The target was a bacterial phytanoyl-CoA dioxygenase, possibly one domain of a larger protein. Its binding site consisted mostly of loops. One stretch presented the aromatic run F109 to Y112, followed by C113, the charged pair D114 and R115, and L117. Another ran from H197 through W199 to F203.

Target sequence: MMFFRTFWPNTHRITMLNIAELKAFELNGYHVIDNLLSTKLLEQTREAFDQLESYRNLIDLDGFFLQIASHSDLYSAIASILNSPPQLLQFDGINRQQGQGDQTWHADFFFYCDRPLMLNVGIYLDDLELSNGPLYVVPKSHHFGQTPPSNSDHLSNQLSLTVSAGSAVIFDCALWHRGGGNVSDQPRRAIFPTYGHYWMKRFESWMPEPTSTRFPNADTAELRTLLGISLEEPSAYSGYDEKLMVRKDSDGNWI

Starting binder: SDLADIFKKQLKQLEEKSKGLPKLDQKLVKQMVKSMSDIIDGKIKFFEEQLKAGGEDSEELKKKLEEEIQNMINNLNFKFFEPFGY

The predicted pose of the binder on its target:
């Protein structure tokens, strides 16, 4: 794993997923990171979340959330799945209120690509259970090249994802998913960073273009690329590895 | 429609700008452009079939088509490469 990423930051290799995990992600469209947030970081994130006045564009509301979006284990997983330097495209929160009903089935986009364009991540600040707004997915549906039927409560081969507080679920933005209703007696807190490739540019309605003055501590190429502040060529980024850009042959086989 | 033509022109420009990227990234952009173009063509074809079948207001059908294409534009997260100059 470390042998393929000579440009990674000093303290961490950016490829965390092994080949079996990458193949599983390609096949199923999601990956779970158990206990992404340490107990201390989870409590800090809950405290920051509870002080929010809105849930749109978290890093503009409280700079603390940049620490979450740039978490080394998350960053490494995202970069290995994209096989490129990631850029943060959106970062919103959801506080599923008591009695809030089911979402409809959806995908965040709906055209086929045999390599991920964008990854959504659910980071759950409370235990994710069947009663409090579980995440439902249809494994492999990111390959379908179409949107799900939104008027159905149940789909064939749907899967309920439950995780402990501080865990993350990474999923392809083309994966069919929905949030279940919260029938528990407590709200359920979650935050959702969305990542794309370094060569993408986000809409202002998702996240406004940041300035370096808002993030004076964004002092690495990786962090500046994540924030969309630095627009340097890919060869300037220490985590970029052209050898990993050829993970599959022309027939789609892993090499 | 004028909106569909504008969007397809944007997709073509995006593919052209992608030629400065690594080979696998170029391939990914080509797949995305093809998929979006095919979806638009399918929506236009469905709209034309609905007009020939009759029974629906042609102005309402045109409005629906334009809203769908506008939603695709609004959900397209790719102002590719203006900052990088590719």
């Amino acid at each position: 794993m470390m042998f393929f990423r000579t440009f990674w930051p000093n303290t961490h290799r950016i490829t965390m997923l092994n080949i079996a995990e990458l193949k599983a992600f390609e096949l199923n469209g999601y990956h779970v990171i158990d206990n992404l947030l340490s107990t201390k970081l989870l409590e800090q994130t809950r405290e920051a979340f509870d002080q929010l006045e809105s849930y749109r564009n978290l890093i503009d509301l409280d700079g603390f959330f940049l620490q979450i979006a740039s978490h080394s284990d998350l960053y490494s997983a995202i970069a290995s799945i994209l096989n490129s330097p990631p850029q943060l495209l959106q970062f919103d929160g959801i506080n599923r209120q008591q009695g809030q009903g089911d979402q409809t089935w959806h995908a965040d986009f709906f055209f086929y690509c045999d390599r991920p364009l964008m990854l959504n991540v659910g980071i759950y600040l409370d235990d994710l259970e069947l009663s409090n707004g579980p995440l439902y997915v249809v494994p492999k549906s990111h390959h379908f090249g179409q949107t799900p039927p939104s008027n159905s409560d149940h789909l064939s081969n749907q899967l309920s994802l439950t995780v402990s507080a501080g865990s993350a679920v990474i999923f392809d933005c083309a994966l069919w998913h929905r949030g279940g209703g919260n029938v528990s007696d407590q709200p359920r807190r979650a935050i959702f960073p969305t990542y794309g490739h370094y060569w993408m540019k986000r809409f202002e309605s998702w996240m406004p273009e940041p300035t370096s003055t808002r993030f004076p501590n964004a002092d690495t190429a990786e962090l500046r690329t994540l924030l969309g502040i630095s627009l340097e060529e890919p060869s300037a980024y220490s985590g970029y590895d052209e050898k990993l850009m050829v993970r599959k042959d022309s027939d789609g086989n892993w090499i | 429609s004028d909106l569909a033509d504008i969007f397809k022109k944007q997709l073509k420009q995006l593919e052209e700008k992608s030629k400065g990227l690594p080979k696998l990234d170029q391939k990914l952009v080509k797949q995305m452009v093809k998929s979006m173009s095919d979806i638009i063509d399918g929506k236009i074809k469905f709209f034309e079939e609905q007009l020939k079948a009759g029974g629906e207001d042609s102005e309402e059908l045109k409005k629906k088509l334009e809203e769908e294409i506008q939603n695709m534009i609004n959900n397209l997260n790719f102002k590719f490469f203006e900052p990088f100059g590719y």

The binder had 86 residues, so any higher residue number belongs to the target, and all changes were made in the binder. Its second helix lay along the site, with help from the third helix and nearby loops. Every structure and outcome here came from computational prediction, not from an assay. The starting design served as the first lead.

Carrying N77->Y + F84->L, the binder formed a predicted interaction that matched the starting design's. Y77, in the third helix, only grazed target F203, where asparagine had made no steady contact. L84, in the terminal loop, settled against target W199 more fully than phenylalanine had, but to no clear benefit.

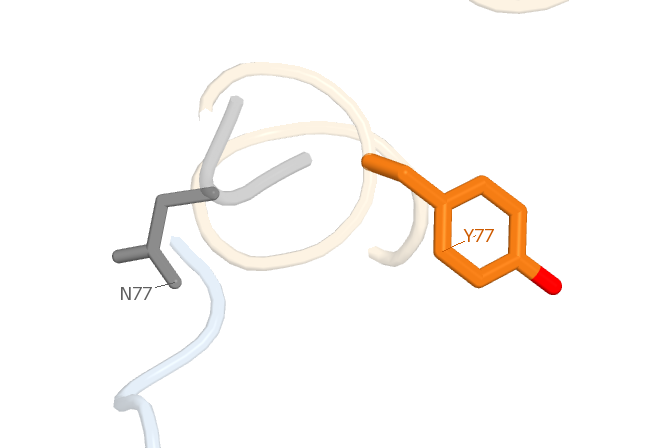
N77->Y, with no target residue near enough to draw; in the close-ups, old side chains are gray, new ones orange and target residues blue. Here and below, any dashes link polar atoms that lie close in one sampled model; the text counts only contacts that most of the models share.

Adding P83->K + F84->Y was predicted to make binding no different. Position 83 moved from target K201 to L231, while Y84 traded a light touch on W199 for a hydrogen bond to E233. This loop could apparently switch partners at little cost or gain.

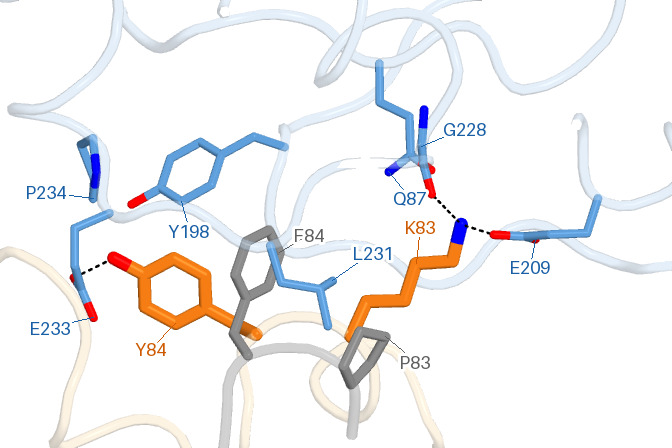
P83->K + F84->Y, with target residues including Y198, L231 and E233.

The variant with F81->Y + Y86->F was expected to bind about as strongly as the current lead. Loop position 81 had no steady contact with either ring, and position 86 lost only a faint one with target P234. Adding or removing a hydroxyl probably mattered little with no partner for it.

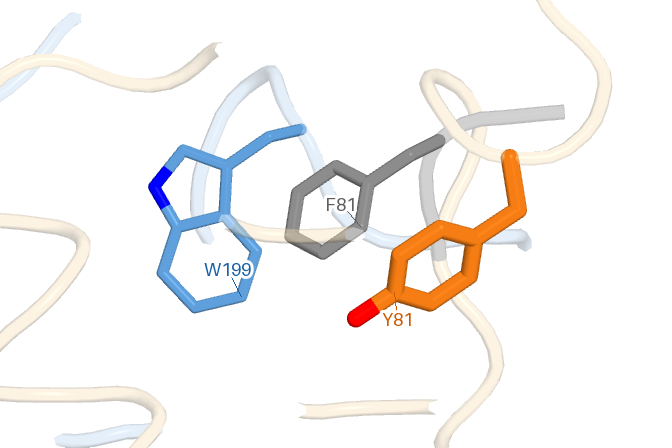
F81->Y beside target W199.

With L21->I + L28->F, the modelled complex weakened greatly, and no reliable pose emerged. L21, in the loop before the second helix, had rested on target W199. L28, within that helix, had nestled among C113, R115, L117, H197 and W199. A rigid ring may have crowded that space, or isoleucine's branching may have suited position 21 poorly; the pair could not separate these explanations.

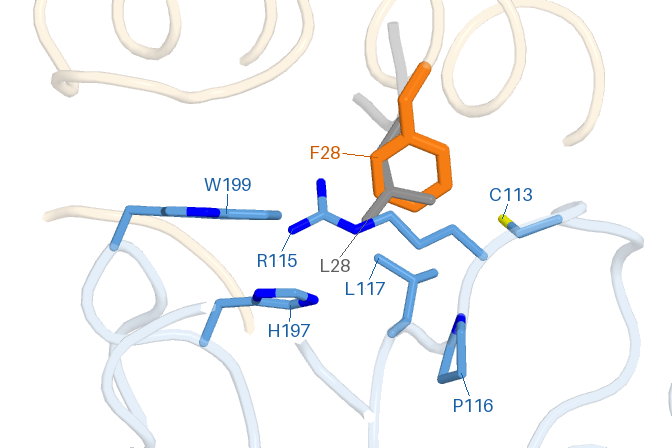
L28->F among target C113, R115, L117, H197 and W199.

Carrying M36->I + N77->L, the binder matched the current lead in predicted strength. Isoleucine took over methionine's contact with target F111, suggesting that this second-helix position accepted more than one hydrophobic shape. L77, like the asparagine, found no steady partner.

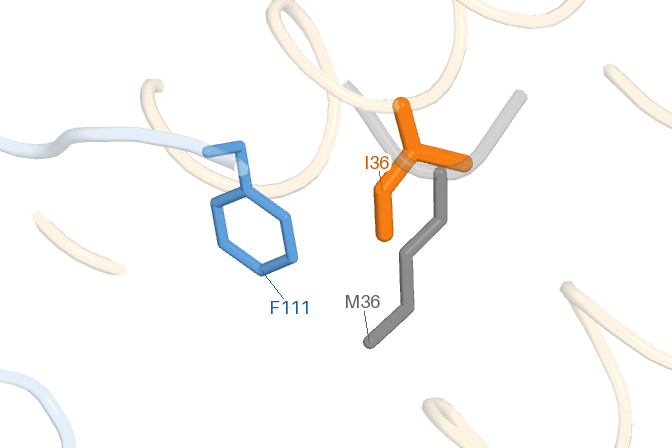
M36->I beside target F111.

Adding L21->F + K79->V was predicted to make binding far weaker, leaving no trustworthy pose. L21 had lain against target W199, whereas K79, in the third helix, had only brushed K201. Position 21 was now common to two large losses, although valine's poor helix propensity could also have contributed.

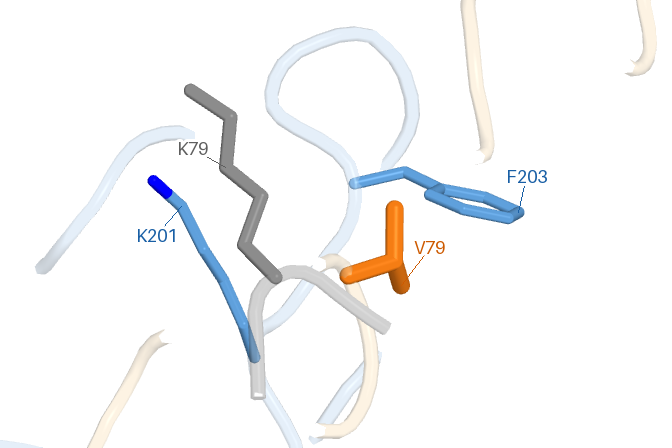
K79->V with target K201 and F203.

The variant with N75->D + N77->Q was computed to bind about as well as the current lead. D75 lost a marginal contact with target F203, while the longer Q77 reached F203 and W206. That extra contact brought no net gain, and the starting design remained the lead.

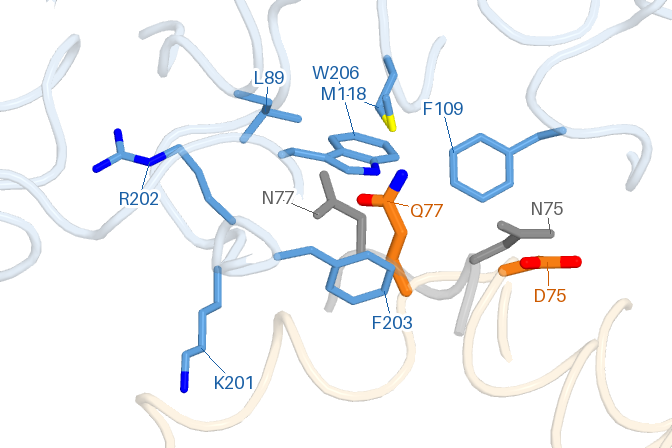
N75->D + N77->Q, with target residues including F109, F203 and W206.

With Q31->S + N75->Q, the modelled complex strengthened. S31, in the second helix, kept glutamine's hydrogen bonding to the backbone and side chain of target D114 and also sat snugly against that residue. Q75 reached target F110, where asparagine had only skimmed F203, and binder K27 gained a salt bridge to D114. A smaller polar residue may have let the helix approach the loop more closely, though neither change was tested alone. Both were carried forward in the new lead.

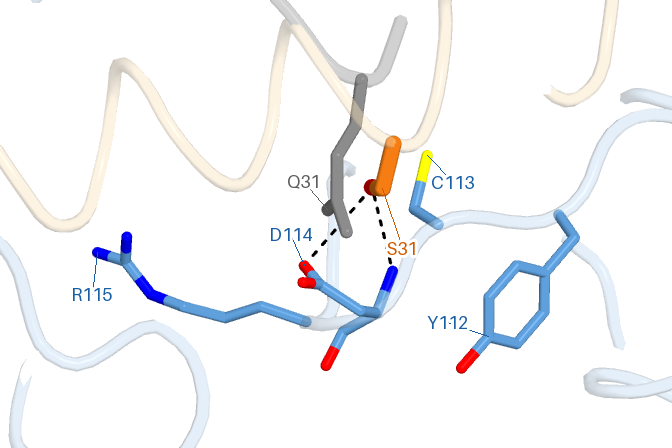
Q31->S with target Y112, C113, D114 and R115.

Carrying N71->S + F78->N, the binder formed a predicted interaction on a par with the current lead's. Position 71 had no steady contact before or after. F78, in the third helix, had covered target F203 and W206, while N78 just reached K201 and R202. Those aromatic contacts therefore looked dispensable.

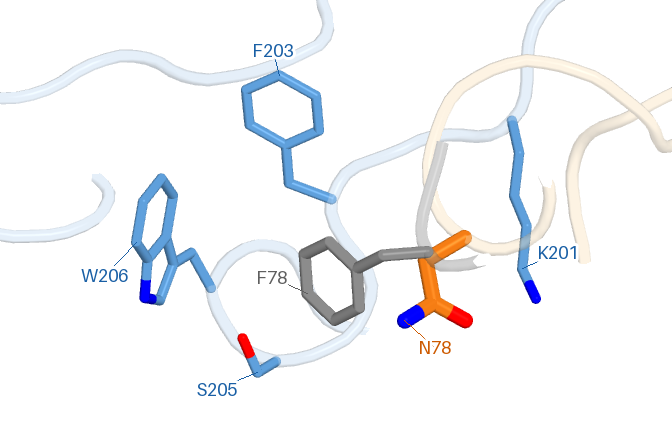
F78->N with target K201, F203 and W206.

Adding M32->L + Y86->R was predicted to leave binding much the same. L32, in the second helix, retained methionine's contacts with target F111 and C113 and added F109, but binder I39 and M72 both lost F110. R86, like the tyrosine, made no steady contact. Hydrophobic contacts seemed to have been redistributed, and the pair was not kept.

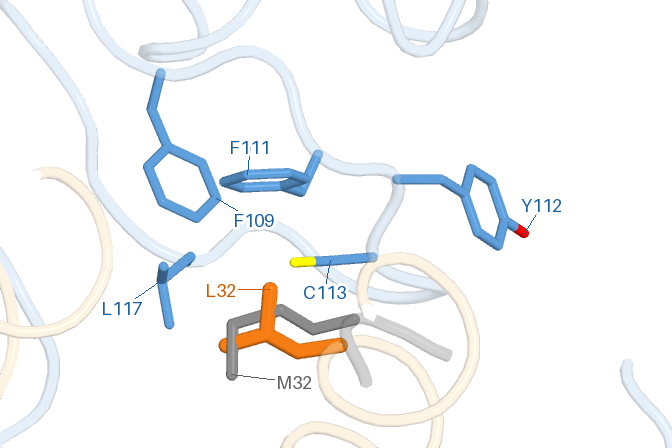
M32->L with target F109, F111, C113 and L117.

The variant with L21->M + K27->V was expected to bind more weakly than the current lead. Methionine still met target W199, but V27 lost the lysine's salt bridge to D114 and its contact with S250. A short, uncharged side chain could replace neither, which may explain part of the loss, though leucine's shape at 21 may also have mattered.

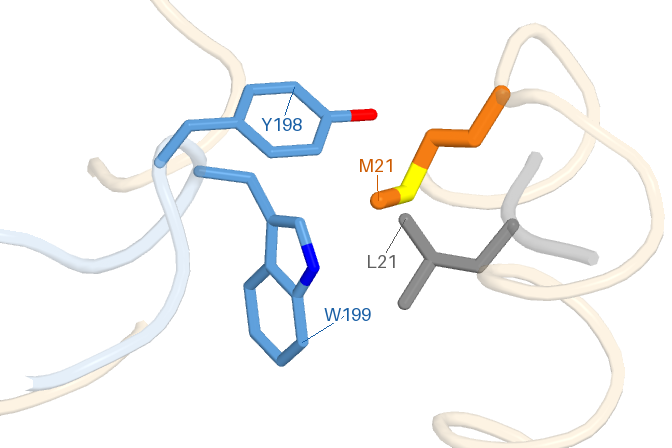
L21->M with target Y198 and W199.

With Q75->E + P83->E, the modelled complex held about as well as before. E75 left target F110 and only grazed D108. E83 gave up proline's contacts with M200 and K201, staying at the edge of the lysine without a salt bridge. This tolerance hinted that S31 had contributed more than Q75 to the earlier gain.

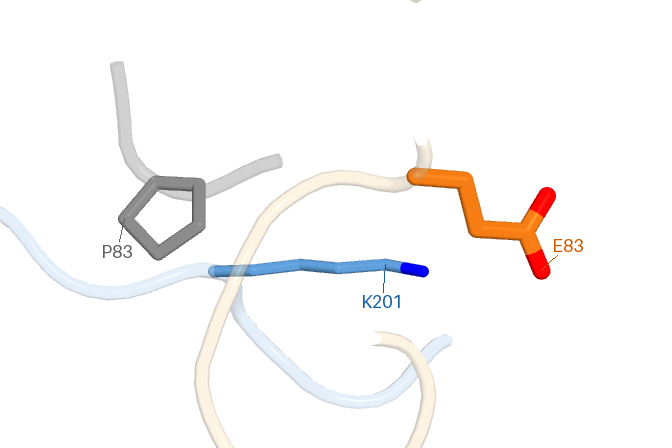
P83->E beside target K201.

Carrying K27->E + V29->Y, the binder formed a far weaker predicted interaction, and its pose shifted. E27 lost target D114 and S250, as might be expected when a negative charge faces an aspartate. Y29, also in the second helix, still lay against W199, but its bulk may have displaced the binder. Farther away, binder K79 lost M118, and F80 lost L117 and M200.

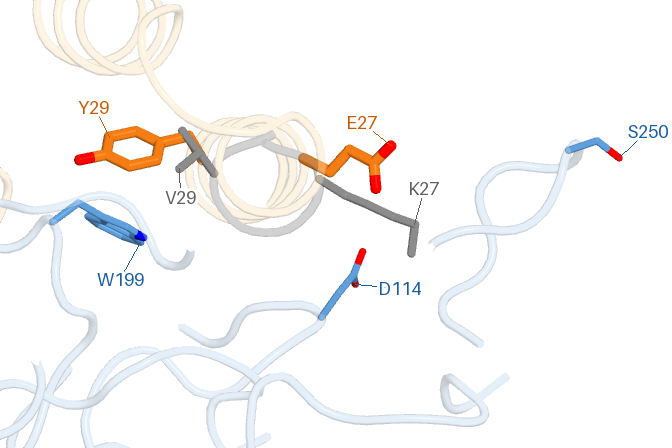
K27->E + V29->Y with target D114, W199 and S250.

Adding L24->K + S31->L was predicted to make binding weaker, again with a shifted pose. L24, early in the second helix, had formed a backbone hydrogen bond to target R115 and touched K248 and D249. K24 instead formed a salt bridge with E233 and leaned on Y240. L31, lacking a polar side chain, no longer hydrogen-bonded to D114. The salt bridges from binder D25 to R115 and from K27 to D114 also disappeared, and the new one apparently did not compensate.

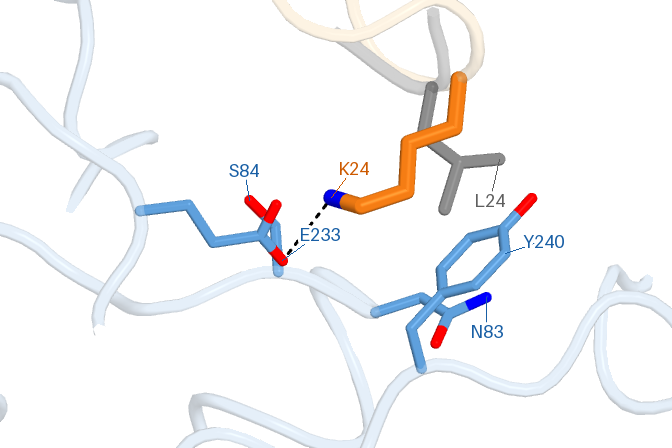
L24->K with target N83, S84, E233 and Y240.

The variant with M32->L + I39->Y was expected to bind more strongly than the current lead. L32 kept target C113 and exchanged F111 for F109. Y39, farther along the second helix, met F110 and F111 as isoleucine had, but offered them a broad aromatic face. Binder K79 gained a backbone hydrogen bond with K201, while K27 lost its salt bridge and S31 its bond to the D114 side chain. Since M32->L had brought no gain in an earlier pairing, Y39 was the likelier contributor, possibly in cooperation with L32. Both changes entered the new lead.

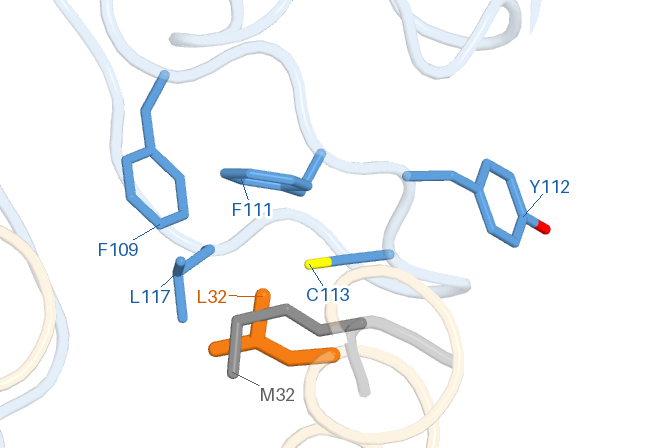
M32->L with target F109, F111, Y112 and C113.

With L21->S + K79->F, the modelled complex weakened sharply and the pose moved. Small, polar S21 lost target W199, as did binder D25 and V29. F79 kept the lysine's contacts with F109, M118 and F203 and added M200, but lost the backbone bond to K201. Every variant replacing L21 had fared worse, suggesting a particular need for leucine, although each had carried a second change.

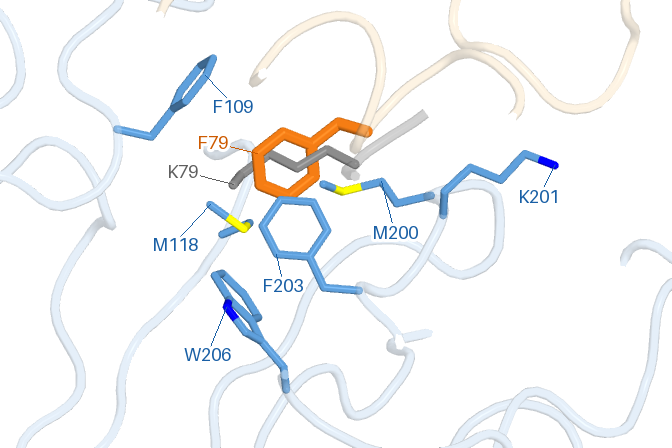
K79->F with target F109, M118, M200, K201 and F203.

Carrying P22->E + F81->L, the binder matched the current lead in predicted strength. Loop position 22 only skirted target Y198 with either residue, and L81 lost the backbone hydrogen bond to K201. Binder K27 regained its salt bridge with D114 without a net benefit, so that bridge was probably not decisive by itself. Neither change was kept.

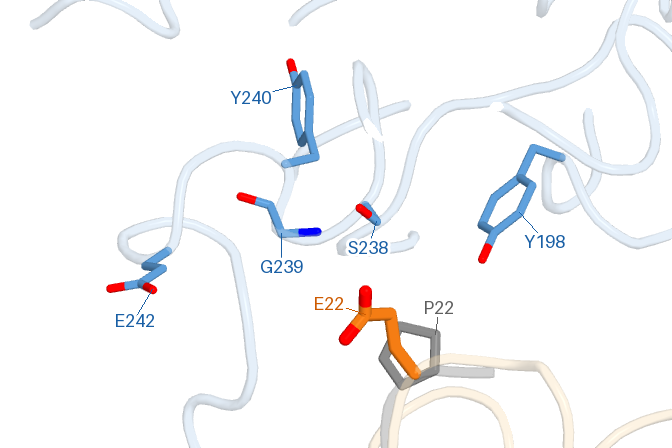
P22->E with target residues including Y198, Y240 and E242.

The best design overall thus carried Q31->S + M32->L + I39->Y + N75->Q. It had a confidently modelled interface and was predicted to bind far more strongly than the starting design.

Final binder: SDLADIFKKQLKQLEEKSKGLPKLDQKLVKSLVKSMSDYIDGKIKFFEEQLKAGGEDSEELKKKLEEEIQNMINQLNFKFFEPFGY

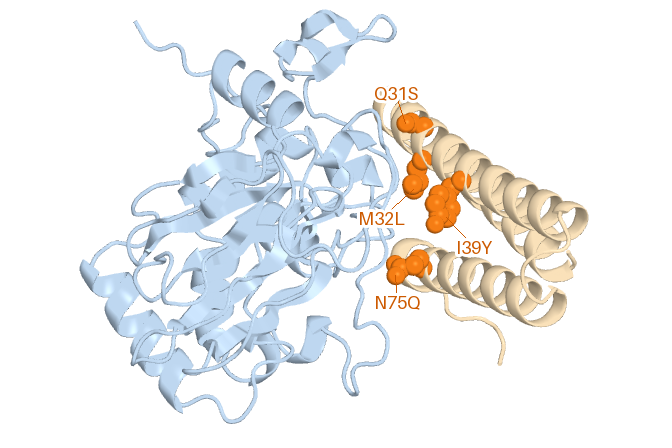
The final complex, with the target in pale blue, the binder in pale orange and side chains that differ from the start as orange spheres.

For this target, the predictions favored a second helix bridging two hydrophobic patches. Around target W199, they favored leucine at binder positions 21 and 28 and a compact valine at 29. Against target F109 to F111, they favored leucine at 32, a hydrophobic residue at 36 and tyrosine at 39. Between the patches, a small polar residue at 31 suited target D114, while D25 and the backbone of L24 held R115, and S35 bonded to the backbone of Y112. Binder K79 and F80 added support around target M118 and M200, whereas positions 71, 77, 78, 81, 83, 84 and 86 tolerated the substitutions tried.

Because changes came in pairs, the cautions remained inferences. The predictions argued against replacing L21 or K79, putting large rings at 28 or 29, removing or reversing the positive charge at 27, and combining lysine at 24 with a bulky nonpolar residue at 31.